# Side-chain changes in a minibinder against a Ruminococcus leucine-rich repeat protein

Target sequence: MGHRAFENCSALETITIPNSVTSILESAFDGCKNLTIMGYKNSVAENYAKENEINFIELIKKIITGDADENEIVDINDVTYLQRHIAGNKNTDELPLIDESNKDVFESVDLNKDGKLDVQDVTLLQQLIAGNKE

Starting binder sequence: SNIFDEIEEAEKEVLALADKIGWSEKLKQVVKANYDQLREEAKEEPELVLIMINQKKKAHESLANQ

Predicted starting complex, target first:
């Protein structure tokens, strides 16, 4: 991307800003009246769009049944992640590993739909992984 | 007993139950892979792994009572 990629604002209608972007220069999109920024909730991109009155479209991570660690791959790592969560392990911010208040995330790992994440879901996740064939 | 002996005993019990209730070879391979991962994690977090093993034992005892 050239050093002037964002100065031609009238031709630029959309840009996707990934979470790997940690800062946006204040004037990066000055005068971009037609621009829509695409990014994730609570990202640098969302904050920049809000502060600069630029249209923002939220990208949603794909919710996949059994994807407990939210990496879009359902494998043995998800089994261990779910086990750690049920055992009360916390992330480095002292938050639960799985956000049970996020209904879409919760339902993706509540495999028997009983409204709880427990060891029955671990067994069902193992069954799901064993049944998956590529 | 140490955590690795407890992991080995828990794995043997789960696989014996898996044989009794007719779990597929693929499902037993997933179970074995899970216990291999628990062995690696027990090197740094043995108390957490002990909790995880005991939770699995409770779930399998529930299945055996059906």
């Amino acid at each position: 991307m050239g050093h002037r990629a964002f100065e031609n604002c009238s031709a630029l209608e959309t840009i996707t800003i990934p979470n790997s972007v940690t800062s946006i220069l204040e004037s990066a999109f000055d005068g971009c009246k037609n621009l829509t920024i695409m990014g994730y909730k609570n990202s640098v991109a969302e904050n920049y769009a809000k502060e600069n009155e630029i249209n923002f479209i939220e990208l949603i991570k794909k919710i996949i049944t059994g994807d407990a660690d939210e990496n879009e791959i359902v494998d043995i790592n998800d089994v261990t992640y779910l086990q750690r969560h049920i055992a009360g392990n916390k992330n480095t911010d002292e938050l639960p590993l799985i956000d049970e208040s996020n209904k879409d995330v919760f339902e993706s790992v509540d495999l028997n739909k009983d409204g709880k994440l427990d060891v029955q879901d671990v067994t069902l996740l193992q069954q799901l992984i064993a049944g998956n064939k590529e | 007993s140490n955590i690795f002996d407890e992991i080995e005993e828990a794995e043997k019990e789960v696989l014996a139950l898996a044989d009794k209730i007719g779990w597929s070879e693929k499902l037993k391979q997933v179970v074995k892979a899970n216990y291999d991962q628990l062995r690696e994690e027990a090197k740094e977090e043995p108390e957490l792994v002990l909790i995880m093993i005991n939770q699995k034992k409770k779930a399998h005892e529930s299945l055996a009572n059906q």

The target was a leucine-rich repeat protein from Ruminococcus, possibly a single domain of it. Its largely helical site ran from Ile76 to Asn89 and from Val119 to Glu134, mixing hydrophobic side chains with polar ones and the positively charged Arg84.

The 66-residue starting design, the first running best, met this site mainly through its second and third helices. On helix 2, Leu27 and Val30 lay against target Gln126 and Ala130, while Asn34 and Gln37 supplied hydrogen bonds. Helix 3 covered target Gln83, Arg84, Ala87 and Val119. All structures and binding outcomes described here were predicted computationally, not measured.

## Lys26Tyr + Gln55Glu

Lys26Tyr + Gln55Glu was predicted to impair binding severely. Lys26, on helix 2, had only grazed target Ala130 and Lys133, while Gln55, on helix 3, had rested against target Ile86, Ala87 and Val119. The variant could not be placed reliably on the target. A charge beside that nonpolar patch may have been costly, but the tyrosine could also have contributed.

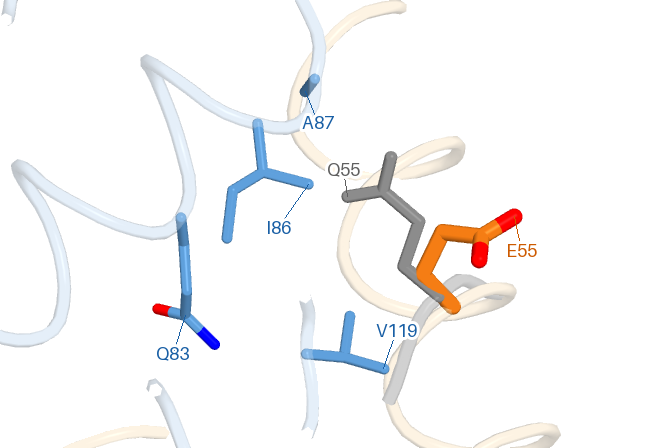
Gln55Glu, overlaid on the earlier pose, with the old side chain gray, the new one orange, and target Gln83, Ile86, Ala87 and Val119 blue. Here and below, any dashes link polar atoms that lie close in one sampled model; the description keeps to bonds found in a majority of the models.

## Lys26Arg + Glu41Lys

A large predicted loss followed Lys26Arg + Glu41Lys, and no dependable binding mode emerged. Arginine preserved the charge at position 26, whereas lysine reversed that of Glu41, a helix 2 residue salt-bridged to target Arg84. Repulsion from Arg84 was the likelier cause, although the changes were not separated.

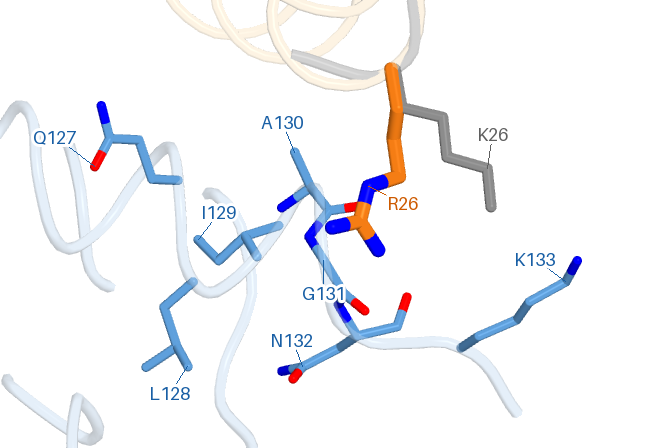
Lys26Arg, overlaid on the earlier pose, beside target residues Gln127 to Lys133.

## Met52Lys + Lys56His

Met52Lys + Lys56His, both on helix 3, gave a large predicted loss. Met52 had packed against target Gln83 and Arg84, and Lys56 had brushed target Gln83, Val119 and Gln126. The variant's position was uncertain, but exchanging a hydrophobic side chain for a positive one beside Arg84 was plausibly unfavorable.

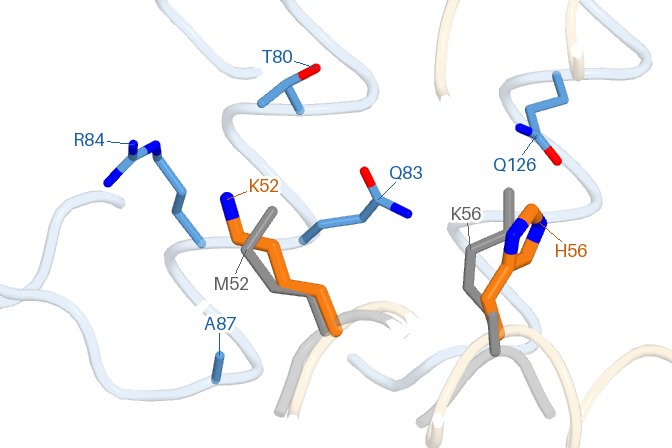
Met52Lys + Lys56His, overlaid on the earlier pose, with target Gln83, Arg84 and Gln126.

## Gln37His + Gln55Ile

Gln37His + Gln55Ile was predicted to impair binding greatly, leaving no credible complex. Gln37, on helix 2, had hydrogen-bonded to target Asn77 and Thr80, and a histidine ring may not reproduce the reach of its amide. Isoleucine seemed chemically suited to target Ile86 and Val119, but its own effect remained unknown.

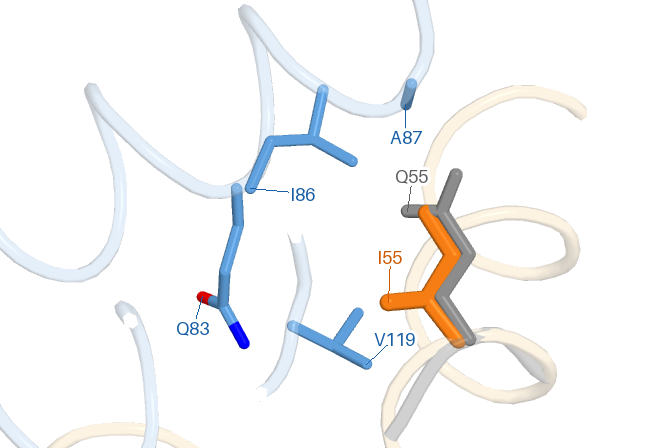
Gln55Ile, overlaid on the earlier pose, with target Ile86, Ala87 and Val119.

## Asn34Met + Ala59His

Asn34Met + Ala59His produced a predicted loss, with no reliable placement. Methionine lacks the amide through which Asn34 had hydrogen-bonded to target Gln83. On helix 3, histidine put a polar ring where Ala59 had touched target Val119. Either change could have been responsible.

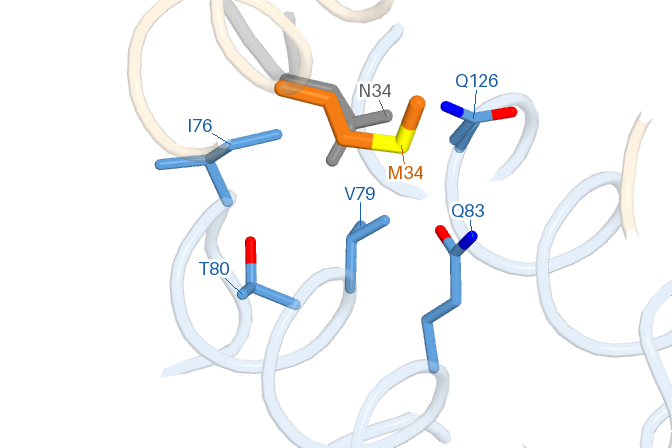
Asn34Met with target Val79, Thr80, Gln83 and Gln126.

## Leu27Met + Lys56Ser

Leu27Met + Lys56Ser was predicted to improve binding and became the running best. Met27 lay against target Gln126, Gln127 and Ala130, as leucine had. Ser56 stayed in light contact with target Gln83 and Val119 but no longer reached Gln126, which gained a hydrogen bond from binder Asn34. Removing the long lysine may have made room for that bond, or the flexible methionine may have fitted better.

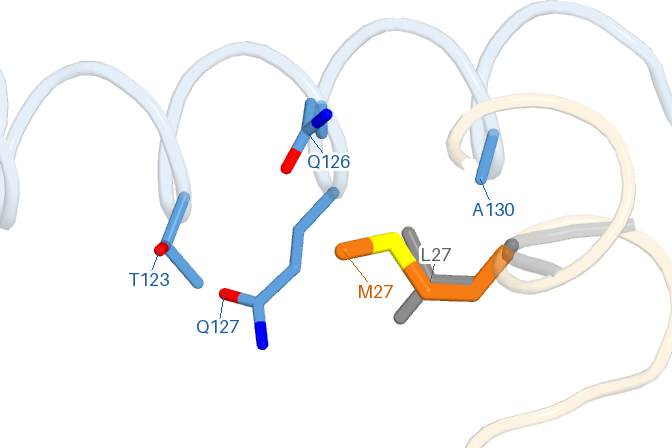
Leu27Met with target Thr123, Gln126, Gln127 and Ala130.

## Leu38Ser + Ser56Asn

Leu38Ser + Ser56Asn brought a predicted loss. On helix 2, serine gave up Leu38's slight contact with target Thr80 and Gln83, while Asn56 only skimmed target Gln83, Val122 and Gln126. Elsewhere, binder Gln37 shifted its packing from target Thr80 to Ile76, binder His60 replaced Trp23 against target Thr123, and binder Gln55 settled onto target Val119. These mixed shifts did not clearly explain the result.

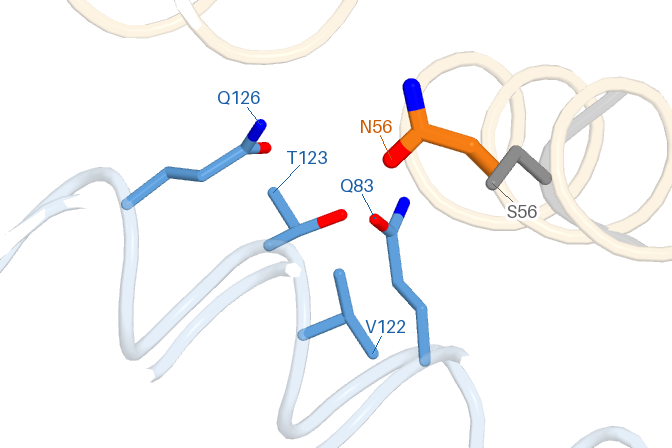
Ser56Asn with target Gln83, Val122, Thr123 and Gln126.

## Asn34Tyr + Glu45Tyr

With Asn34Tyr + Glu45Tyr, the predicted loss was large and the binder's position became uncertain. Asn34 had hydrogen-bonded to target Gln83 and Gln126, and the binder's loop residue Glu45 had formed a salt bridge with target Arg84. Tyrosine was perhaps too bulky for the first role and lacked the charge for the second.

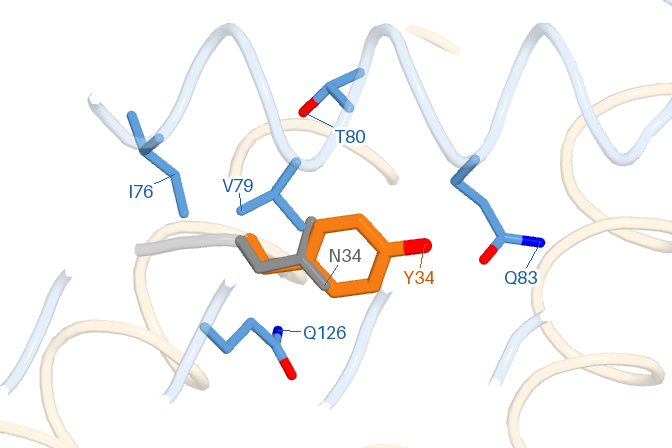
Asn34Tyr with target Val79, Thr80, Gln83 and Gln126.

## Val30Ser

Val30Ser was predicted to impair binding severely. Val30 had nestled against target Gln126, Ile129 and Ala130, and with serine no convincing complex formed. A smaller, polar side chain probably could not replace the hydrophobic packing at this part of helix 2.

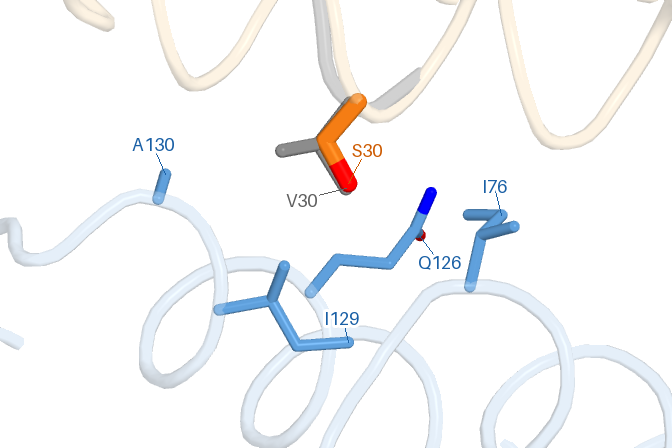
Val30Ser with target Ile76, Gln126, Ile129 and Ala130.

## Leu48Arg

Leu48Arg led to a large predicted loss. Leu48, on helix 3, had leaned on target Arg84 and Asn89, whereas the variant had no well-defined placement. The new arginine likely both disrupted nonpolar packing and repelled Arg84.

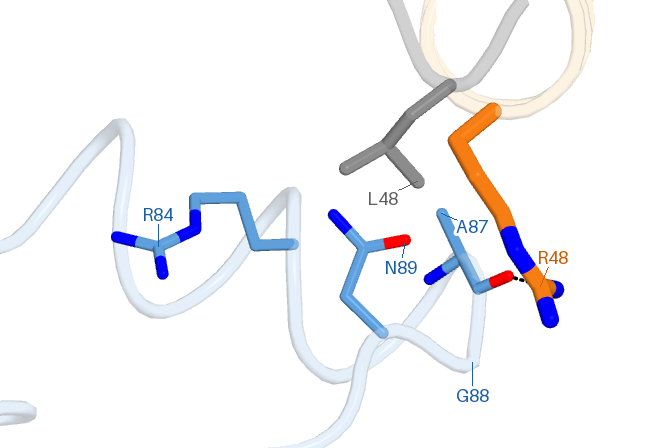
Leu48Arg with target Arg84, Ala87, Gly88 and Asn89.

## Gln37Leu + Glu41Ala

Gln37Leu + Glu41Ala was predicted to impair binding. Leu37 packed against target Ile76 but could not keep glutamine's hydrogen bonds to Asn77 and Thr80. Ala41 scarcely reached target Arg84, ending that salt bridge, and binder Asn34 lost its bond to target Gln126. The new hydrophobic contact apparently did not repay these polar losses.

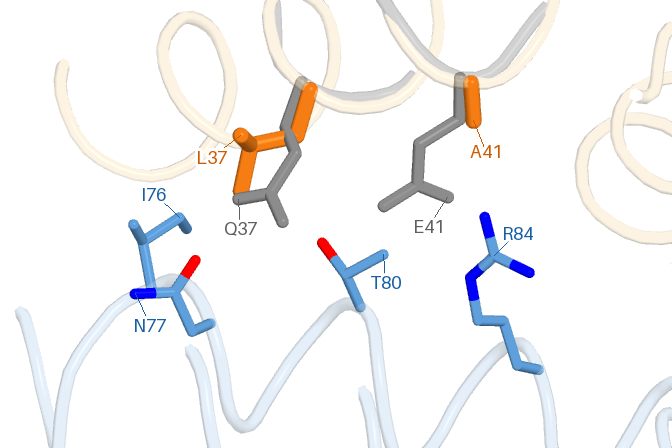
Gln37Leu + Glu41Ala with target Ile76, Asn77, Thr80 and Arg84.

## Ser56Thr + Ala59Tyr

Ser56Thr + Ala59Tyr yielded a predicted gain, and both changes joined the running best. Thr56, like serine, only brushed target Gln83 and Val119. Tyr59 extended alanine's contact with target Val119 across Gln120 and Thr123. Binder His60 gained a hydrogen bond to target Thr123 as binder Trp23 lost its packing there. The broad aromatic surface was the more evident explanation, though it was not tested alone.

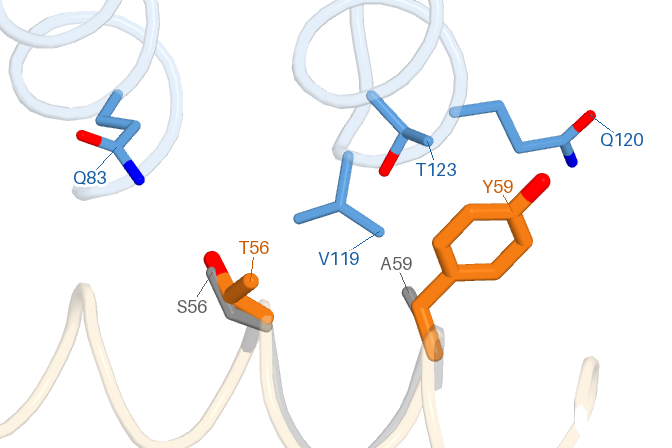
Ser56Thr + Ala59Tyr with target Gln83, Val119, Gln120 and Thr123.

## Val30Asp

Val30Asp caused a large predicted loss and left no trustworthy pose. Aspartate introduced a carboxylate where valine had met target Gln126, Ile129 and Ala130, and burying such a charge is costly. Together with Val30Ser, this suggested that position 30 needed a nonpolar side chain.

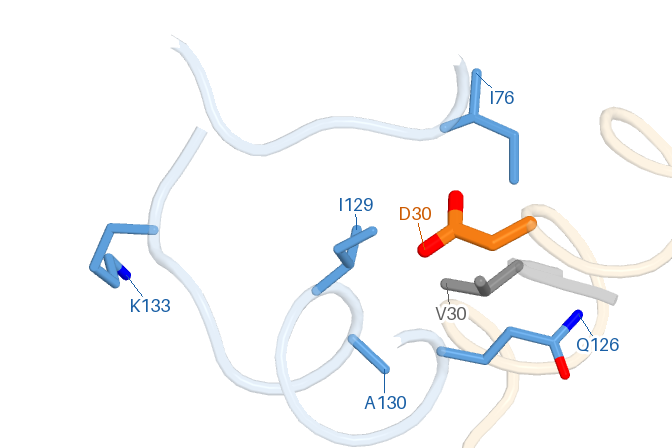
Val30Asp with target Gln126, Ile129, Ala130 and Lys133.

## Met27Leu + Glu41Tyr

Met27Leu + Glu41Tyr was predicted to impair binding. The restored leucine kept methionine's target partners. Glu41 touched target Thr80 and Arg84 only lightly in the running best, whereas Tyr41 packed against Arg84 and hydrogen-bonded to it. Binder Trp23, Asn34 and Gln37 gained packing, but Gln37 no longer rested on target Thr80, and binder His60 lost its bond to target Thr123. Losing the negative charge near Arg84 or the methionine may have mattered; the contacts did not settle which.

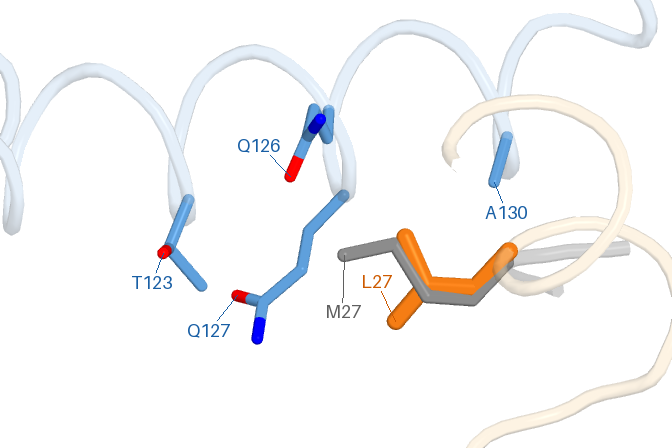
Met27Leu with target Thr123, Gln126, Gln127 and Ala130.

## Ala33Lys

Ala33Lys left predicted binding essentially unchanged and was not carried forward. Both side chains at this helix 2 position lay against target Ile76, although binder Lys26 lost its packing with target Lys133. Lysine's aliphatic stem could presumably stand in for alanine while its charge remained in solvent.

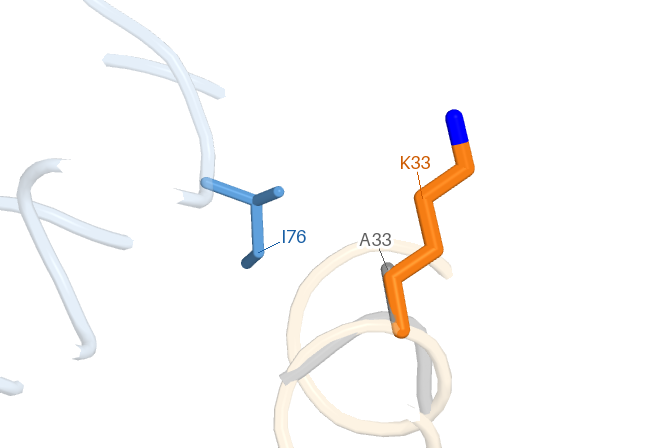
Ala33Lys with target Ile76.

## Gln55Glu

Gln55Glu on its own gave a predicted loss. In the running best, Gln55 only grazed target Ile86, Ala87 and Val119, and glutamate retained just the faint Val119 contact. Binder His60 lost its hydrogen bond to target Thr123, where binder Trp23 packed again. As with the earlier paired change, the result was consistent with a charge being poorly suited to this nonpolar patch.

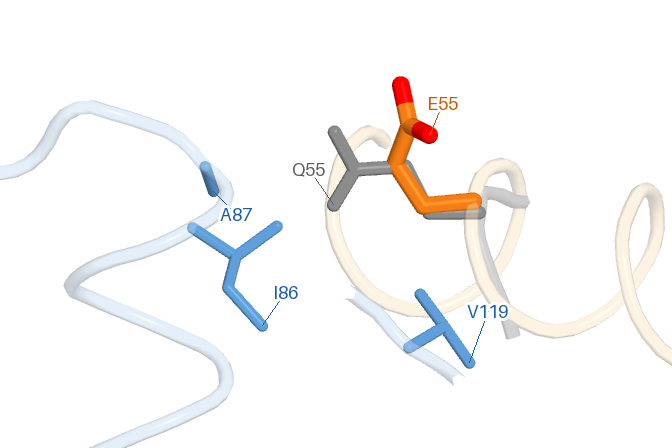
Gln55Glu with target Ile86, Ala87 and Val119.

## Leu48Phe

Leu48Phe was predicted to improve binding and was kept. Leucine had contacted target Arg84 and Asn89, whereas phenylalanine lay across Thr80, Gln83 and Arg84. Binder Met52 moved its packing from target Arg84 to Ile86, and binder Asn34 gained contact with target Val79, though binder Gln37 lost packing against target Thr80. The larger, uncharged ring probably covered this target helix more fully, without the repulsion expected from arginine.

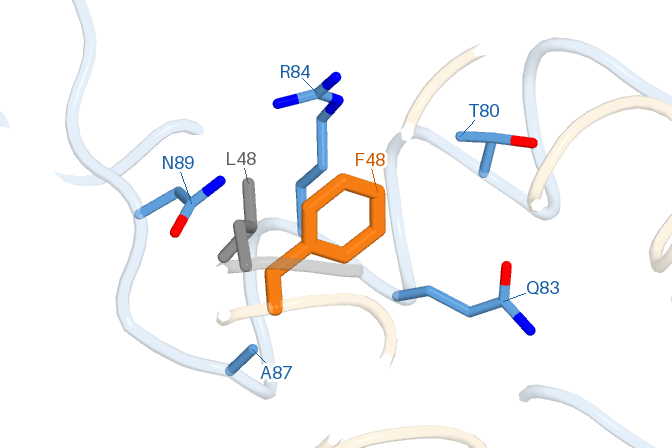
Leu48Phe with target Thr80, Gln83, Arg84 and Asn89.

## Leu27Met + Leu48Phe + Lys56Thr + Ala59Tyr

Final binder sequence: SNIFDEIEEAEKEVLALADKIGWSEKMKQVVKANYDQLREEAKEEPEFVLIMINQTKKYHESLANQ

The best design overall combined Leu27Met + Leu48Phe + Lys56Thr + Ala59Tyr, with position 56 having passed through serine. It showed a large predicted gain over the start and a confidently modelled interface.

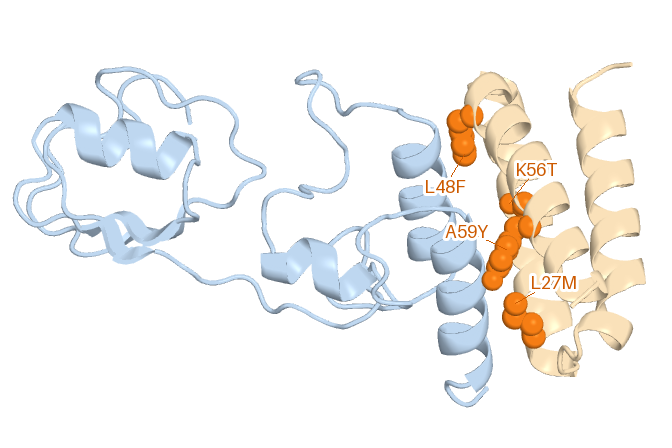
The final complex, with the target pale blue, the binder pale orange and side chains differing from the start as orange spheres.

## What the predictions favored

On binder helix 2, the predictions favored hydrophobic packing beside polar contacts. Val30, against target Ile129 and Ala130, tolerated neither serine nor aspartate, and Met27 covered the adjoining surface. Amides were preferred at Asn34, linking target Gln83 and Gln126, and at Gln37, bonding to target Asn77 and Thr80. Acidic binder residues 41 and 45 complemented target Arg84. The evidence for Met27 and these polar positions came only from paired changes. Position 33 was more permissive, accepting lysine.

On helix 3, the predictions favored broad, uncharged surfaces: phenylalanine at 48 over target Thr80, Gln83 and Arg84, methionine at 52 against target Ile86 and Ala87, and tyrosine at 59 over target Val119, Gln120 and Thr123, the last accompanied by a small threonine at 56. They disfavored a polar side chain at 30, a negative charge at 55, and variants that removed the helix 2 amides or placed positive charge near target Arg84.